# Editing a nanobody against 4a-hydroxytetrahydrobiopterin dehydratase

The target was 4a-hydroxytetrahydrobiopterin dehydratase from Synechococcales.

Target sequence: MEQPWTKRQRPDRLERRIEFADYESTRLFLERLNELSEQHQRYPDISFGRTYVNLTLRAEPDDNPLGDAEFSFATAVDALGN

Starting nanobody, numbered sequentially rather than by an antibody scheme: EVQLVESGGGVVQPGRSLRLSCAASGFTISNNGIHWVRQAPGKGLEWIGYISSEGMTLYNPSLKSLVTISRDDSTNTLYLQMNSLRAEDTAIYYCAKASGDYFNLYNLDYLDYWGKGTLVTVSS

All structures and effects on binding were computed, not measured.

## CDR2 and CDR3 along the target strand

The first mutant was Y50R + M56E, in CDR2. Binder Y50 had rested on target F48, while binder M56 had touched target Y23, R27 and F48 and made a backbone hydrogen bond to Y23. The pair was predicted to be highly damaging relative to the starting design. No reliable binding pose emerged. Two charges were probably ill suited to this largely aromatic patch, though neither was tested alone.

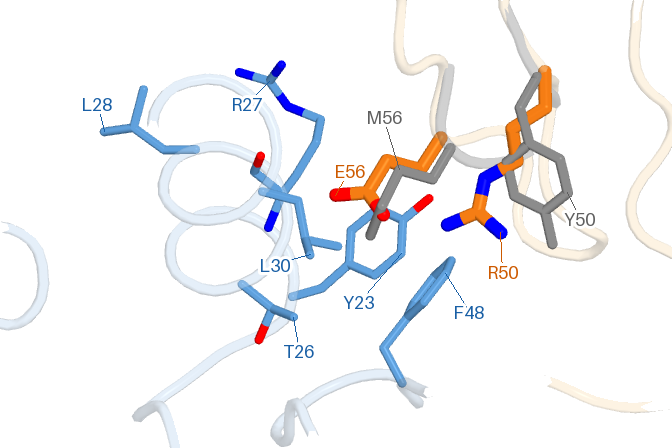
Y50R + M56E overlaid on the earlier pose near target Y23, R27 and F48, with old side chains gray, new ones orange and target residues blue. In every panel, a dashed line is a polar contact in that particular model; the description keeps to bonds found in a majority of the models.

F103L changed a CDR3 residue that lay against target L30, N34, I46 and F48 and hydrogen-bonded, backbone to backbone, with I46. The edit was predicted to diminish binding. Leucine kept the bond and the strand contacts at I46 and F48 but lost L30 and N34 on the helix. Phenylalanine apparently bridged strand and helix better.

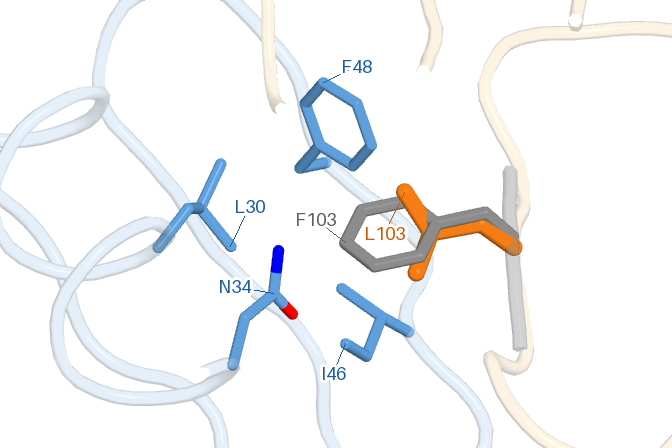
F103L beside target L30, N34, I46 and F48.

N104D replaced an amide that hydrogen-bonded to target D45 and to the backbone of target Y43 and P44. It was predicted to be severely deleterious, and the starting design remained the running best. The mutant could not be placed with confidence. Aspartate lacks asparagine's side-chain hydrogen-bond donor, and its charge may also have repelled D45.

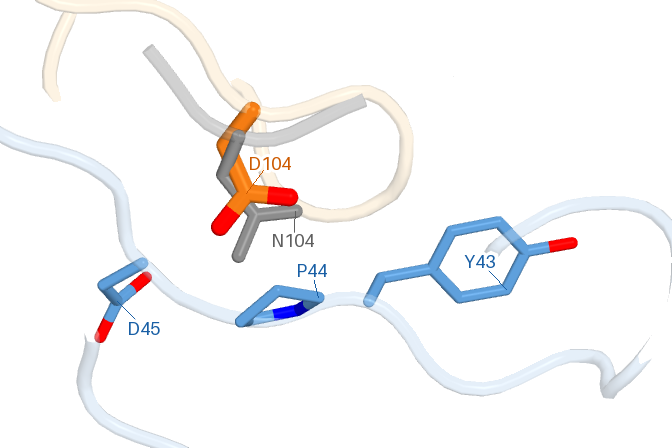
N104D overlaid on the earlier pose, with target Y43, P44 and D45.

## CDR3 between helix and strand

In I29V + L105M, binder I29 had made no steady target contact, whereas L105 had touched target N34 and Y43. This mutant was predicted to be beneficial and became the running best. V29 also lacked steady contacts, while M105 kept both of leucine's partners and added target E38. Elsewhere, binder L58 reached target F48, and binder K64 gained a salt bridge to target E35. Flexible methionine may have fitted the helix better, but the two edits were not separated.

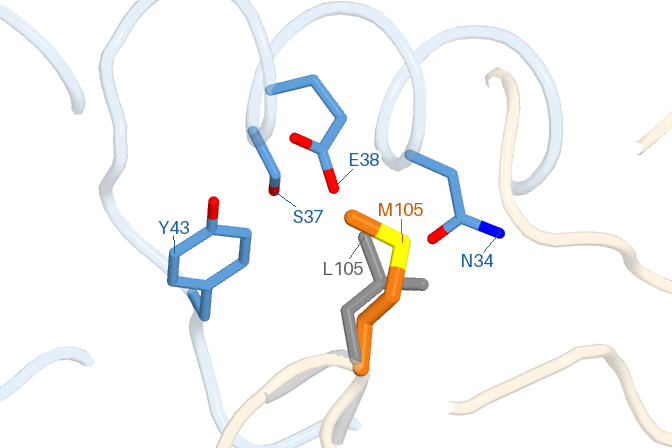
L105M among target N34, S37, E38 and Y43.

D101S + M105L removed that methionine from target N34, E38 and Y43 and replaced D101, which lay on target F48 and shared a backbone hydrogen bond with it. Together the edits were predicted to diminish binding sharply. S101 only grazed the strand, L105 lost E38, and binder S52 lost F48. Serine has the same backbone atoms as aspartate, so the missing bond suggested that the loop had shifted.

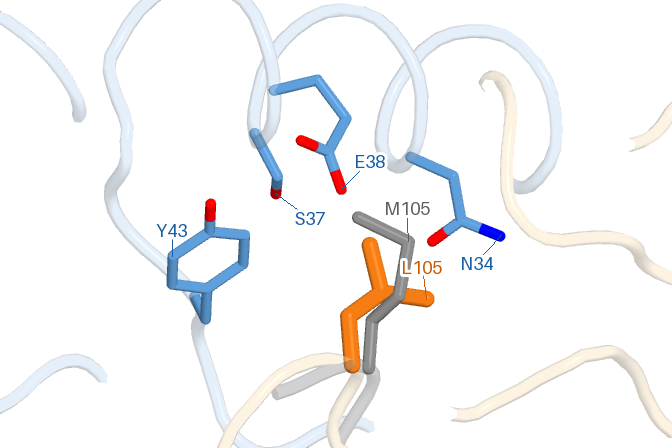
M105L with target N34, S37, E38 and Y43.

F103M revisited the ring that now contacted target N34, I46 and F48. It was predicted to be deleterious. Methionine retained the strand contacts and backbone bond but missed N34, and binder L58 slipped off F48. As with leucine, hydrophobic character alone seemed insufficient.

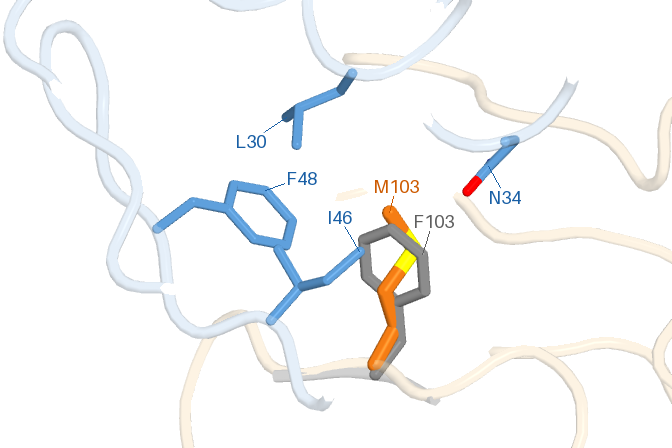
F103M near target L30, N34, I46 and F48.

## Around target D45 and S47

Y102L + M105L altered a tyrosine that hydrogen-bonded to target D45 and lay across D45 and S47, along with the methionine on target N34, E38 and Y43. The mutant was predicted to be strongly damaging. L105 held all three contacts this time, so reaching E38 did not require methionine. L102 merely brushed target I46 and S47, making the lost tyrosine the likelier cause.

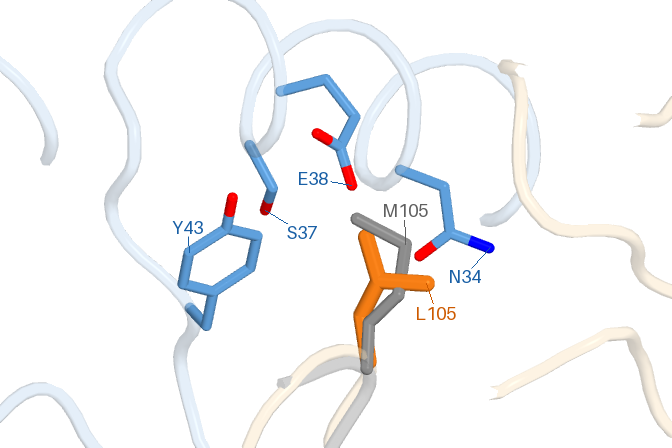
M105L against target N34, S37, E38 and Y43.

Y102D changed only the tyrosine on target D45 and S47. This single edit was predicted to diminish binding greatly. It yielded no dependable pose, plausibly because it both removed the ring and brought a negative charge near D45.

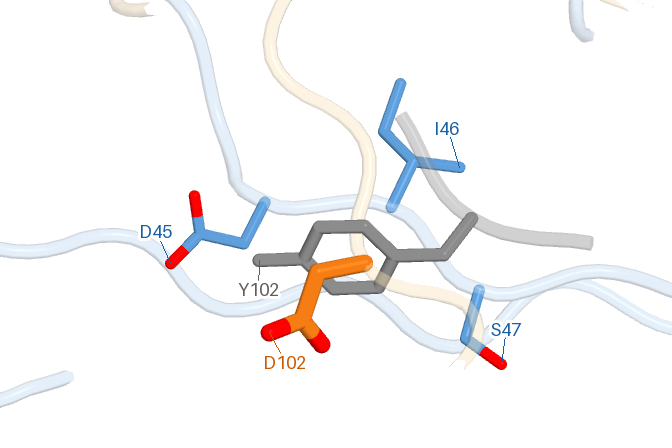
Y102D beside target D45, I46 and S47.

Y59R + Y102I replaced the same tyrosine and binder Y59, which had only skimmed target N34. The combination was predicted to be damaging. R59 stayed marginal, and I102 touched target S47 but not D45. Binder M56 gained target L30, while binder L58 lost target F48 and binder K64 lost its salt bridge to target E31. Losing D45 probably contributed, although the contacts did not clearly explain why the penalty was milder than in the previous two mutants.

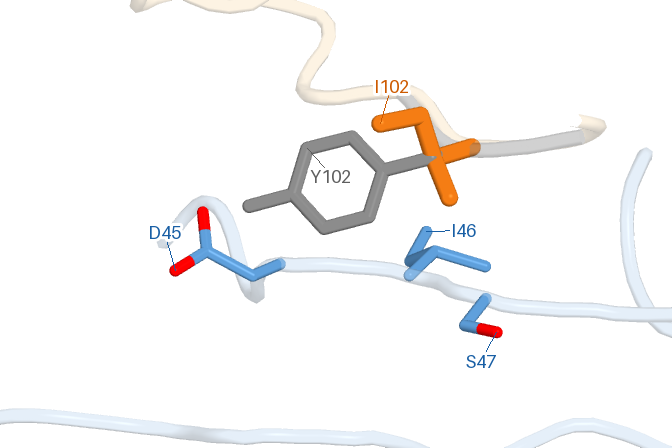
Y102I with target D45, I46 and S47.

D101G + Y102A trimmed two neighbors that together held target D45, S47 and F48. It was predicted to be highly deleterious. G101 scarcely met the strand, A102 kept only S47, and both hydrogen bonds vanished. Binder F103 lost target N34, though binder L58 gained target E31. A more flexible loop with less contact surface was a likely cause.

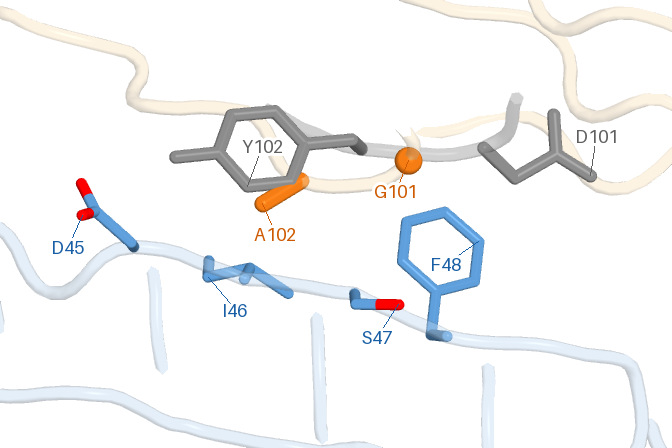
D101G + Y102A along target D45, I46, S47 and F48.

## The target helix and nearby loops

In T57D + M105F, binder T57 had no lasting target contact, and M105 sat on target N34, E38 and Y43. The edits were predicted to diminish binding substantially. D57 found no partner, while F105 kept N34 but traded E38 and Y43 for target L33 and I46. Binder F103 lost N34, and binder L58 lost target F48. The new ring may have crowded F103, though a cost from the added charge could not be excluded.

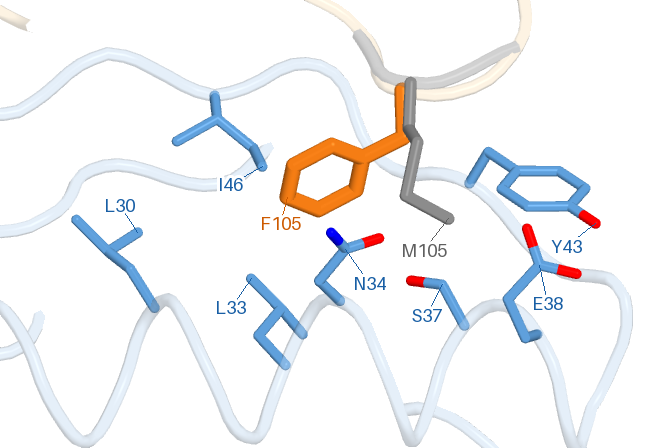
M105F among target L33, N34, E38, Y43 and I46.

A98S + Y106R changed an alanine without steady target contacts and a tyrosine that leaned on target Y43. Predicted to be advantageous, both edits joined I29V + L105M in the running best. S98 made no steady contact, and binder L58 lost target F48, but R106 kept Y43 and formed a salt bridge with target E60. That charge pair offered a plausible explanation, although an indirect effect of S98 remained possible.

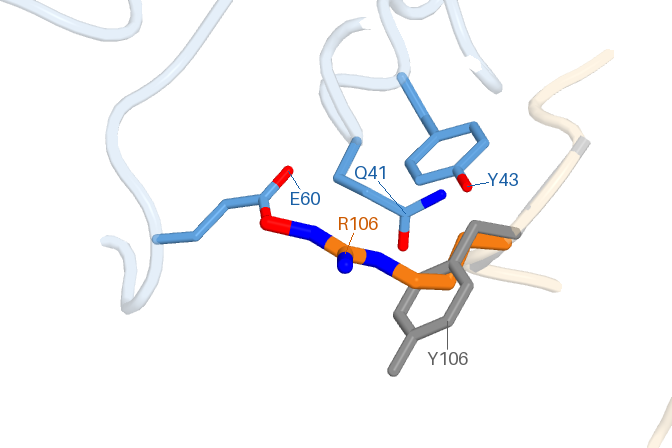
Y106R near target Q41, Y43 and E60.

L58F enlarged a CDR2 side chain that touched target L30. This mutant was predicted to be deleterious. The ring reached target R27 and F48 as well as L30, but binder M56 lost its backbone hydrogen bond to target Y23. The extra bulk may have bought contacts at the expense of a neighbor's alignment.

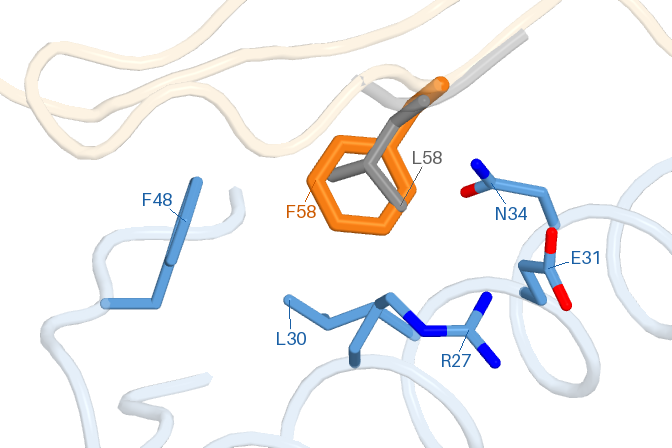
L58F beside target R27, L30 and F48.

F103W + R106Y replaced the phenylalanine on target N34, I46 and F48 and the arginine on target Y43 and E60. The pair was predicted to be severely damaging. W103 kept the strand contacts and backbone bond but lost N34, as leucine and methionine had, and Y106 touched only Y43. A poorer fit at binder position 103 and the missing salt bridge may both have mattered.

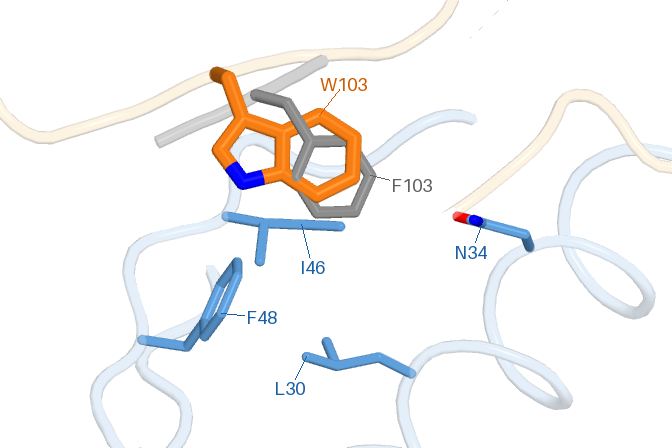
F103W with target L30, N34, I46 and F48.

## The loops flanking the target strand

E54F exchanged a glutamate that lay against target R50 and formed a salt bridge with it. The edit was predicted to boost binding and was carried into the running best. F54 nestled among target Y23, F48, G49 and R50, and binder L58 regained F48. Covering this aromatic patch was apparently worth more than the salt bridge, an interaction that water often weakens.

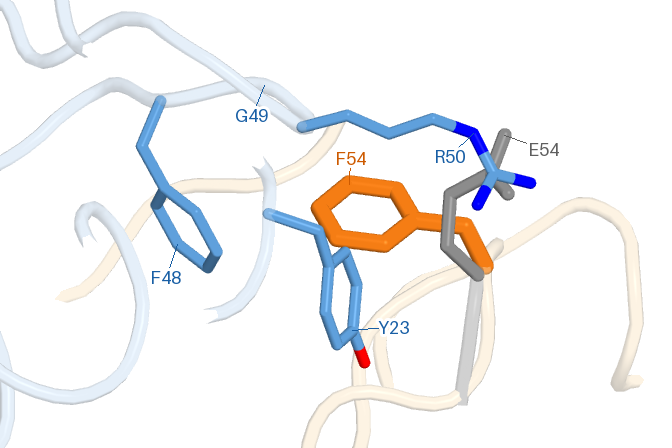
E54F among target Y23, F48, G49 and R50.

In S52R + N104G, binder S52 had touched target F48, while N104 had rested on target Y43 and hydrogen-bonded to Y43, P44 and D45. The mutant was predicted to be strongly deleterious and was not kept. Its pose was too uncertain to assign contacts. Arginine may have been too large beside F48, and glycine had no side chain to supply the hydrogen bonds.

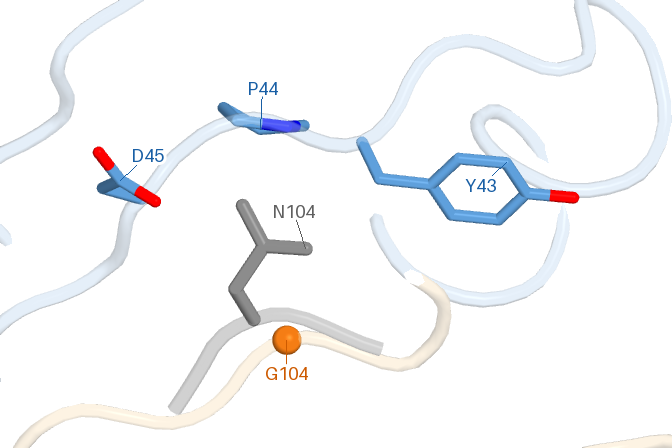
N104G near target Y43, P44 and D45.

## The whole interface

The best design overall carried I29V + E54F + A98S + L105M + Y106R. Together these edits were predicted to boost binding greatly over the start, and the interface was modelled with confidence.

Final sequence: EVQLVESGGGVVQPGRSLRLSCAASGFTVSNNGIHWVRQAPGKGLEWIGYISSFGMTLYNPSLKSLVTISRDDSTNTLYLQMNSLRAEDTAIYYCAKSSGDYFNMRNLDYLDYWGKGTLVTVSS

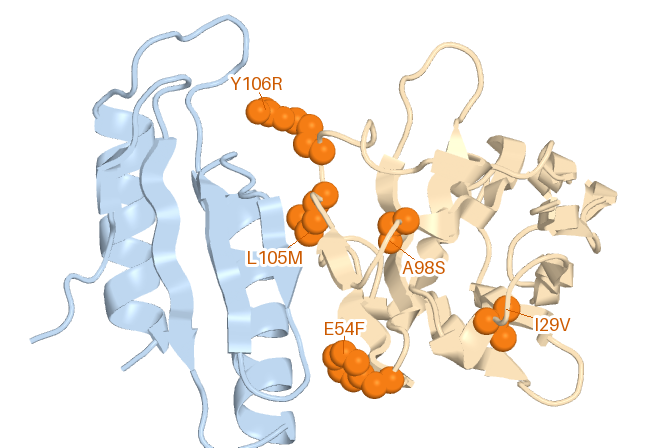
The final complex, with the target pale blue, the binder pale orange and side chains that differ from the start as orange spheres.

For this target, the predictions favored keeping binder D101, Y102, F103 and N104 intact along target Y43 to F48. D101 and F103 supplied backbone hydrogen bonds to the strand, tyrosine at 102 and the amide at 104 engaged target D45, and phenylalanine at 103 also reached the helix. Beside this core, the favored binder had a flexible, nonpolar methionine at 105 and an arginine at 106 facing target E60, although each arrived with a second edit.

In CDR2, the predictions favored covering target Y23 and F48 with uncharged side chains: an aromatic ring at 54, alongside the original Y50, S52, M56 and L58. They disfavored acidic residues near target D45, extra bulk at binder position 58 and every replacement tried at 103. On the weaker evidence of paired edits, they also argued against a ring at 105, smaller residues at 101 or 104, and new charges around target F48.